Client: What is the target?

Consultant: It is peptide deformylase from an unclassified Synechococcus, an enzyme that removes the formyl group from newly made proteins.

Client: Here is its sequence: MSIRSVLRIGHPSLRGRSTEIPDDWFGSQRLQTLIDDLFDTKSACSGAGIAAPQIGEPWRVFVLGMKHNPRYPEAPPLPERVVINPVFKAIGEESTTFWEGCLSVPGLRGEVKRSKYIHLQYQDQDGASHQEELEGFHARAIQHEVDHLDGVFFTDRLTRTVAFGFIDELQAHGLIP

And here is my 63-residue starting minibinder: MSFDPFRFFDAIIERYDELYREYQRRFRRLARNGEPPSDSDRELMRRLERLPPWVHMIAMMEF

Co-folded model of the target and the binder:
Amino acid sequence: MSIRSVLRIGHPSLRGRSTEIPDDWFGSQRLQTLIDDLFDTKSACSGAGIAAPQIGEPWRVFVLGMKHNPRYPEAPPLPERVVINPVFKAIGEESTTFWEGCLSVPGLRGEVKRSKYIHLQYQDQDGASHQEELEGFHARAIQHEVDHLDGVFFTDRLTRTVAFGFIDELQAHGLIP
Amino acid sequence: MSFDPFRFFDAIIERYDELYREYQRRFRRLARNGEPPSDSDRELMRRLERLPPWVHMIAMMEF
Repeated sequence: MSIRSVLRIGHPSLRGRSTEIPDDWFGSQRLQTLIDDLFDTKSACSGAGIAAPQIGEPWRVFVLGMKHNPRYPEAPPLPERVVINPVFKAIGEESTTFWEGCLSVPGLRGEVKRSKYIHLQYQDQDGASHQEELEGFHARAIQHEVDHLDGVFFTDRLTRTVAFGFIDELQAHGLIP
Repeated sequence: MSFDPFRFFDAIIERYDELYREYQRRFRRLARNGEPPSDSDRELMRRLERLPPWVHMIAMMEF
């Protein structure tokens, strides 16, 4: 269990396609250590999610979760979730547009259009298969993290080239909440 | 689990998006024309200010 360095955009490893976790890894210490390191690193960075390639581990694994923030007492915590070998498809053609940020692109935000509804297939940390239909911000988060596994960043999907900037500047000028 | 925090966030994002698009349209017009805001324009501003402050937290999230 350790806090890992987060690789930043420009590092060449971030642009590759990550490898599926093989069936015989489930239940291994190797996989559990990877998952623990992802959670520890995400928590240390105050992130809502992190994908394994962001810590230099090119495996198709990401985690989500964010503990309760006392500055926002009405906002619920995001429960921890482990997603391994994900595959998703859009359901329909509806999309949503909102600002995204990434631990590998610190301090910056970009406006990105994502599918509003997705069907997700994945394995949990025990190797059991699951299917879910997700929508809205949850679907956005999943699509963002799956992109990392394919070497794609939110900066590749901006609605417009100029819909991108430092979050403090965007907030100061009323361009982002 | 019956509670989904993402649905809670979705409700806030949807309400924000509705108001924010109208805000941008009106205030670009006012700036362009040099006009003071109307009572209707000021009410829209007050509605945006009354949105829960954690819409900011959602925009701050990093993945």

Where does it sit?

Consultant: Its two helices lie across the target's Phe98, Phe137 and neighboring loops, while its tail reaches in beside the target's Gly101, Leu103 and His144. Every structure and effect on binding here is a computed estimate, with nothing measured. Each round mutates the binder and compares it with the reference, the best design so far.

Client: Would Asp4 to Asn outcompete the starting design?

Consultant: Plausibly not; they are predicted to be evenly matched. Either residue, in the binder's opening loop, only grazes the target's His138, so the charge seems to matter little. We keep Asp4.

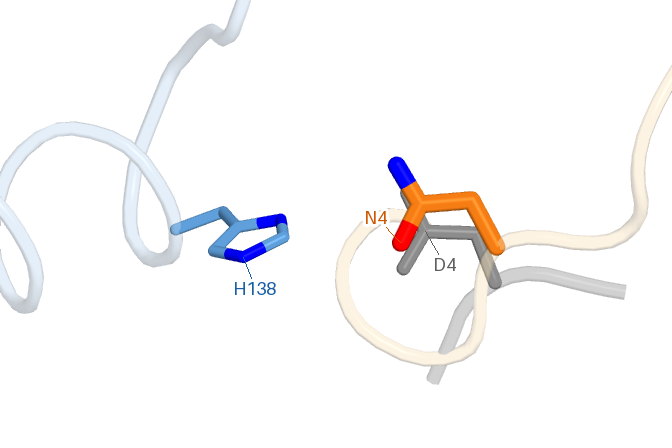
Asp4 to Asn near His138, with the old side chain gray, the new one orange and target residues blue. Each close-up shows one of several predicted models, with close polar atoms joined by dashes; the text counts only contacts that most of the models share.

Client: Briefly: Gln24 to His and binding?

Consultant: No clear predicted effect. On the first helix, histidine rests against the target's Leu175, which glutamine only brushes. That extra contact is apparently too peripheral to count, and Gln24 stays.

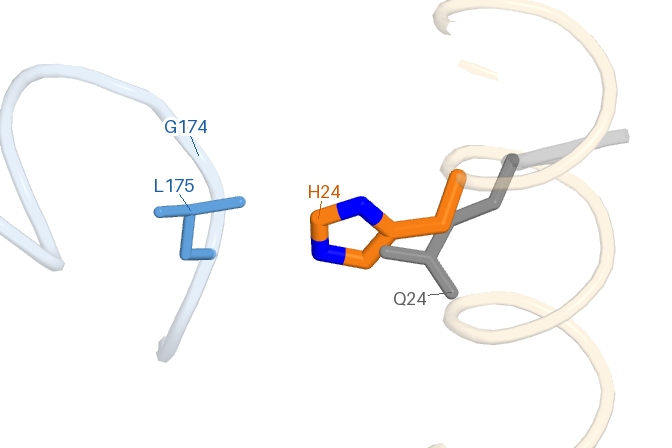
Gln24 to His beside the target's Gly174 and Leu175.

Client: Does Phe6 to Trp retain, exceed or fall short of the reference's binding?

Consultant: It exceeds it in the prediction. Phenylalanine on the first helix meets the target's Leu78, Phe137 and His138. Tryptophan keeps those and also reaches Leu64 and Ala141, so the larger ring probably fills this mostly hydrophobic pocket more completely. Trp6 joins the reference.

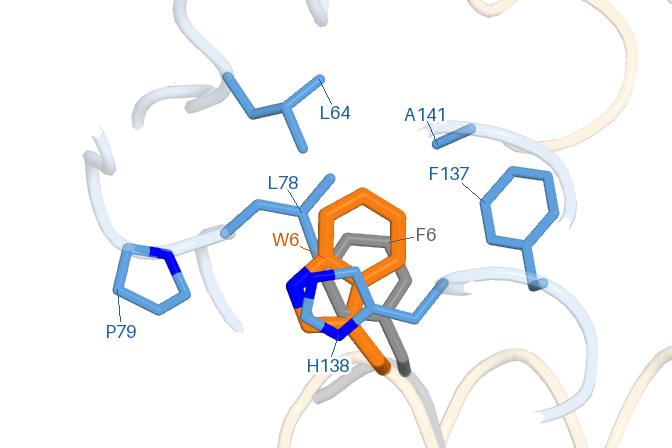
Phe6 to Trp among the target's Leu64, Leu78, Phe137, His138 and Ala141.

Client: Is His56 to Met deleterious to binding?

Consultant: No, it is predicted to be advantageous. Histidine on the second helix hydrogen-bonds to the target's Gln171 and touches Pro177. Methionine gives up that bond and lies against Ile167, Gln171 and Ile176. A flexible, nonpolar chain seems to suit those isoleucines well enough to repay the loss. Met56 carries forward.

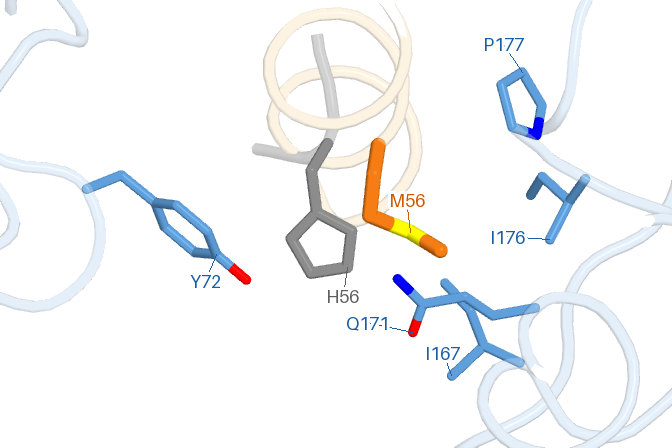
His56 to Met near the target's Ile167, Gln171, Ile176 and Pro177.

Client: I'm deciding whether to order Trp6 to Thr with Tyr16 to Met and Trp54 to Gly. Better or worse?

Consultant: Far worse by prediction, with no reliable placement of the binder. In the reference, Trp6 fills its pocket, Tyr16 touches the target's Pro177 and Trp54 touches its Glu74. Three aromatic rings vanish together, and glycine may loosen the second helix, so the blame cannot be divided. None is kept.

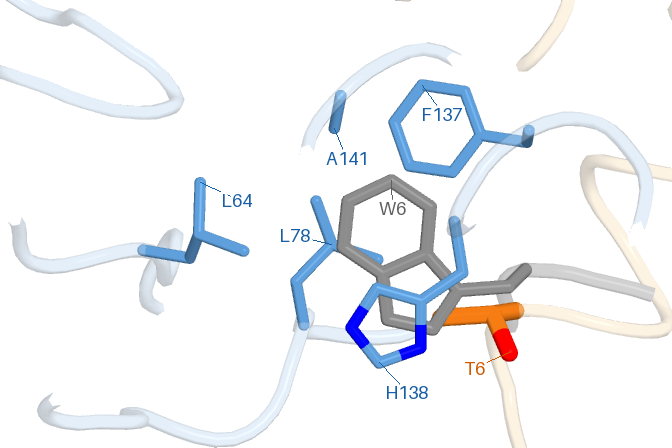
Trp6 to Thr with the target's Leu64, Leu78, Phe137, His138 and Ala141.

Client: Would Met56 to Leu, Ile58 to Lys and Ala59 to Val together outcompete the reference?

Consultant: No, they are expected to lose badly. Leu56 leaves the target's Ile167, Gln171 and Ile176 and only skims Tyr72. Positions 58 and 59 lose steady contact altogether, including a backbone hydrogen bond to the target's Arg109. Putting charged lysine where isoleucine meets the target's Phe98 and Phe137 is a plausible cause, though it is not isolated. We drop all three.

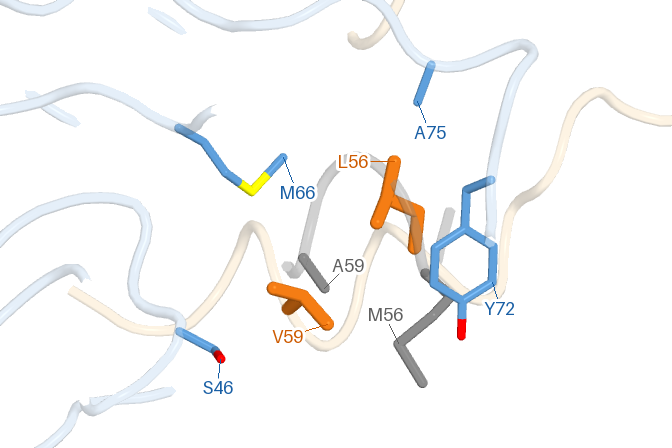
Ala59 to Val and Met56 to Leu, with the old binder laid onto the new pose, near the target's Ser46, Met66, Tyr72 and Ala75.

Client: In short, Phe9 to Trp and binding?

Consultant: Essentially no modelled change. On the first helix, both rings touch the target's Pro76 and Phe137. Tryptophan adds Ala75 and a hydrogen bond to the Pro76 backbone but loses Leu78, which looks like an even trade. The reference stands.

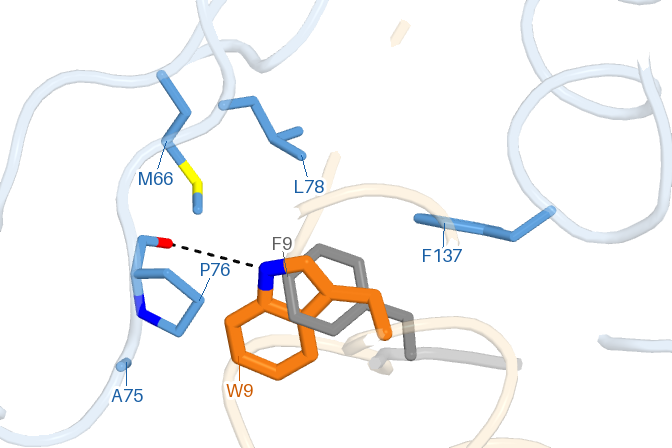
Phe9 to Trp beside the target's Ala75, Pro76, Leu78 and Phe137.

Client: Does Met57 to Leu match, exceed or fall short of the reference?

Consultant: Its predicted binding falls short. Methionine on the second helix lies against the target's Tyr72 and Ala75. Leucine keeps Tyr72 but swaps Ala75 for Met66, and the binder's Met56 loses the target's Ile167. The branched chain may fit this loop less comfortably, though the contacts don't settle it. Met57 stays.

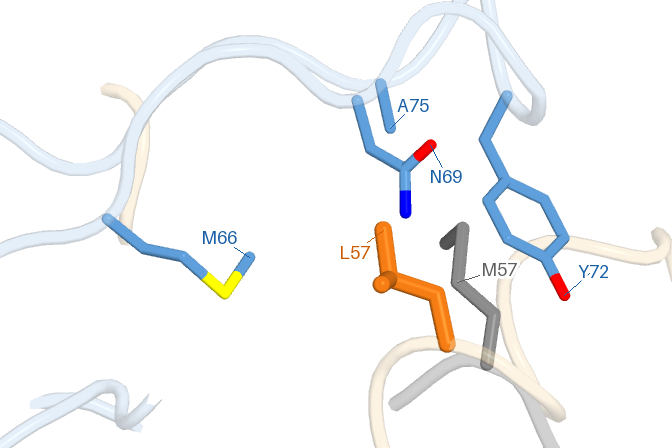
Met57 to Leu near the target's Met66, Asn69, Tyr72 and Ala75.

Client: Is Phe63 to Gly deleterious?

Consultant: Yes, severely so in the prediction. The binder's last residue nestles among the target's Ala48, Leu64, Phe137, Ala141 and His144. Glycine keeps the backbone hydrogen bonds to the target's Gly101 and Leu103 and adds others to its Gln54 and His148, but the ring's packing disappears and the pose shifts. Backbone bonds apparently cannot make up for an empty pocket. We keep Phe63.

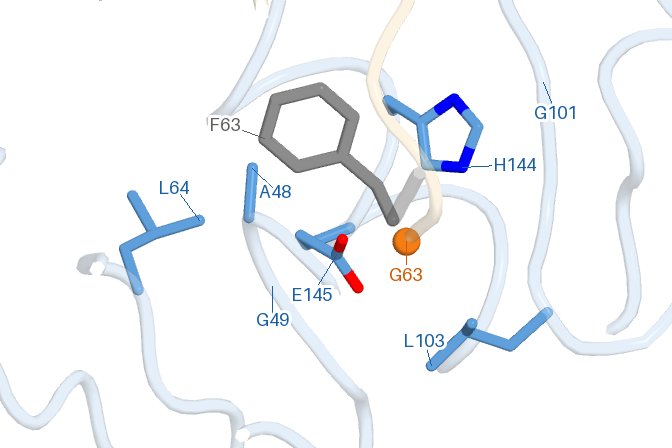
Phe63 to Gly among the target's Ala48, Leu64, Gly101, Leu103 and His144.

Client: Should I order Phe3 to Leu with Phe8 to Ile and Ala59 to Lys? Does it bind better or worse?

Consultant: Worse; predicted binding drops. Both phenylalanines rest on the target's Pro76, whereas Leu3 finds no steady partner and Ile8 hardly reaches it. Lys59 keeps the backbone bond to the target's Arg109, trades Phe98 for Ile176 and Pro177, and hydrogen-bonds to the Pro177 backbone. Losing the rings against proline may cost something, as may a positive charge near arginine, but the effects cannot be separated. The reference is unchanged.

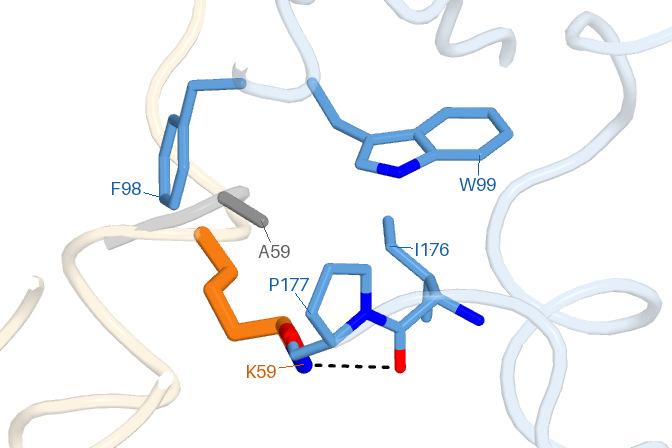
Ala59 to Lys near the target's Phe98, Trp99, Ile176 and Pro177.

Client: Would Phe63 to Thr outcompete the reference?

Consultant: No, it is predicted to lose heavily, and no trustworthy pose emerges. Threonine is small and polar, and presumably cannot replace the ring against the target's Leu64, Phe137 and Ala141. Together with the glycine result, this suggests the pocket needs nonpolar bulk. Phe63 remains.

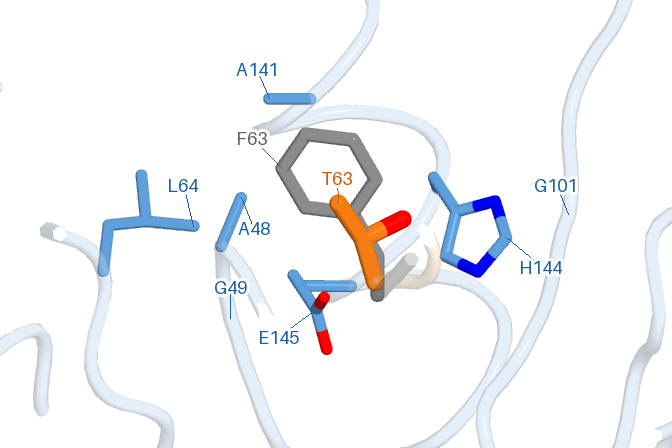
Phe63 to Thr with the target's Ala48, Leu64, Ala141, His144 and Glu145.

Client: Briefly: Pro52 to Ala and binding?

Consultant: It greatly improves predicted binding. Proline, early in the second helix, sits against the target's Pro177, which alanine scarcely touches. Elsewhere, the binder's Ile13 gains the target's Phe137 and its Trp54 gains Ala75, but both contacts also appear in a losing variant, so they don't explain the gain. Perhaps removing proline's constraint lets the helix settle better. Ala52 enters the reference.

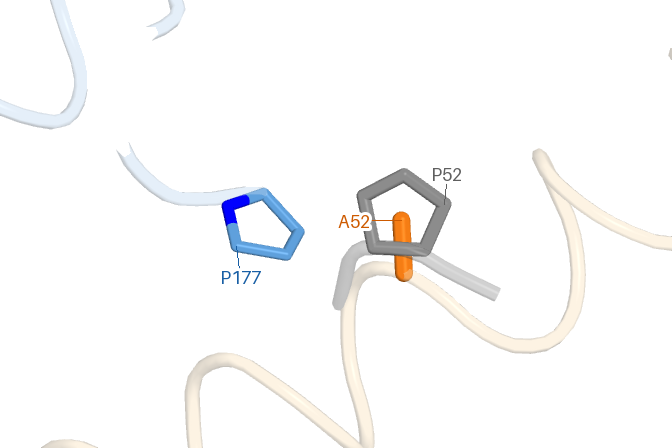
Pro52 to Ala beside the target's Pro177.

Client: Take Phe9 to Met, Asp17 to Gln and Ala59 to Ile together. Do they retain, exceed or fall short of the reference's binding?

Consultant: They exceed it, as modelled. Met9 keeps the target's Leu78 and Phe137 while releasing Ala75 and Pro76. Gln17 hydrogen-bonds to the target's Thr97 backbone, where aspartate has no steady partner. Ile59 keeps Phe98 and the backbone bond to Arg109, and adds packing with the target's Trp99, Arg109 and Ile176. Filling that space may help, but valine and lysine there belong to losing combinations, and no variant changes position 59 alone. All three carry forward and share the credit.

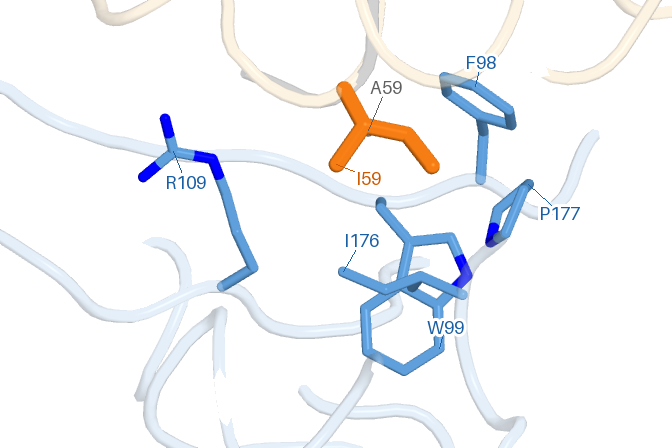
Ala59 to Ile among the target's Phe98, Trp99, Arg109, Ile176 and Pro177.

Client: Is Ile13 to Phe deleterious?

Consultant: Yes, it is predicted to be. Either side chain reaches from the first helix to the target's Phe98 and Phe137. With phenylalanine, however, the binder's Met61 and Phe63 lose Phe137, and its Gln17 loses the bond to Thr97. The ring probably crowds a spot that isoleucine already fills. Ile13 stays.

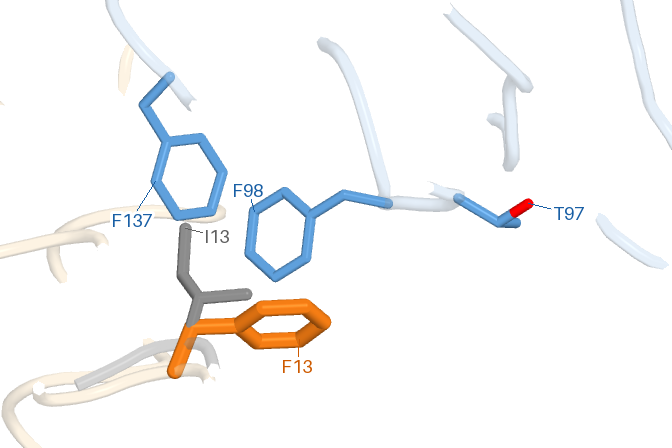
Ile13 to Phe near the target's Thr97, Phe98 and Phe137.

Client: What about ordering Trp6 to Asn with Phe8 to Val and Ile58 to Val? Better or worse?

Consultant: Worse; expected binding falls. Asn6 hydrogen-bonds to the target's His138 but abandons Leu64, Leu78, Phe137 and Ala141. Val8 still touches the target's Pro76, and Val58 its Phe98 and Phe137. Emptying the tryptophan pocket is the likeliest cause, although all three side chains shrink. We keep none.

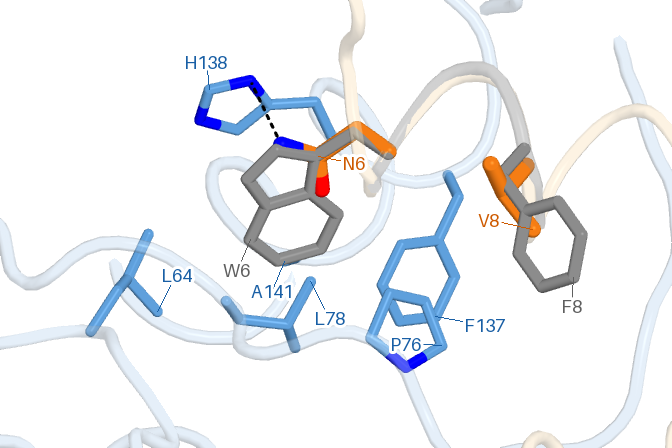
Trp6 to Asn and Phe8 to Val near the target's Leu64, Pro76, Leu78, Phe137 and His138.

Client: Would Met60 to Phe outcompete the reference?

Consultant: Plausibly not; the predictions are about level. At the end of the second helix, both residues meet the target's Arg71, Tyr72 and Ile167 and make the backbone bond to Arg109. The ring finds no new partner, and the site seems to accept either shape. Met60 stays.

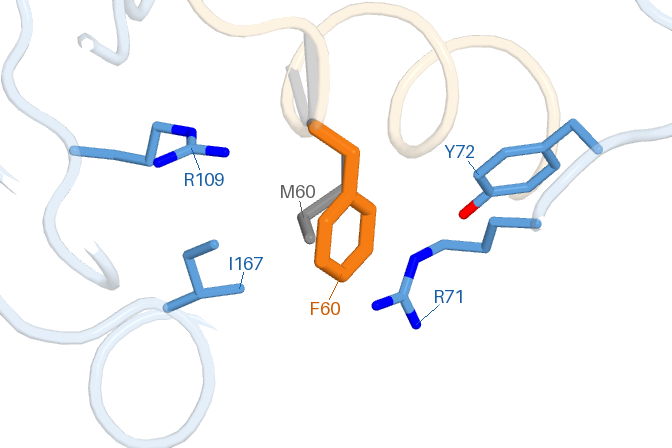
Met60 to Phe among the target's Arg71, Tyr72, Arg109 and Ile167.

Client: Which design is best overall?

Consultant: The one carrying Trp6, Met9, Gln17, Ala52, Met56 and Ile59. It has a confidently modelled interface and is predicted to bind far better than the start.

Its sequence is: MSFDPWRFMDAIIERYQELYREYQRRFRRLARNGEPPSDSDRELMRRLERLAPWVMMIIMMEF

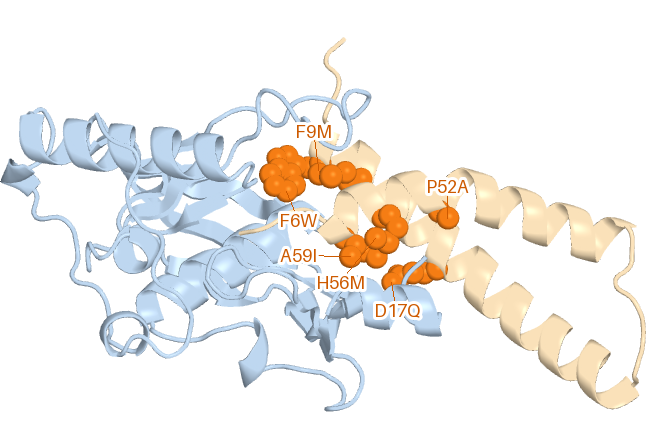
The final complex, with the target pale blue, the binder pale orange and side chains that differ from the start as orange spheres.

Client: So what does this target want from a binder?

Consultant: The predictions favor well-fitted hydrophobic side chains around the target's Phe137, with large aromatics in two pockets: the binder's Trp6 and Phe63. The binder's tail also makes backbone hydrogen bonds, and its Glu62 forms a salt bridge with the target's Arg109, though no round tests that residue.

They favor isoleucine over phenylalanine at binder position 13, methionine at 56 and 57, and alanine over proline at 52. Met9, Gln17 and Ile59 are supported only as a group, while Ile58 and the rings at 3 and 8 are worth keeping on indirect evidence. Positions 4, 24 and 60 tolerate the substitutions tried.

They argue against small or polar residues in the two pockets, extra bulk at 13 and, less certainly, lysine facing the target's Phe98. In these models, a new hydrogen bond does not make up for an emptied hydrophobic pocket.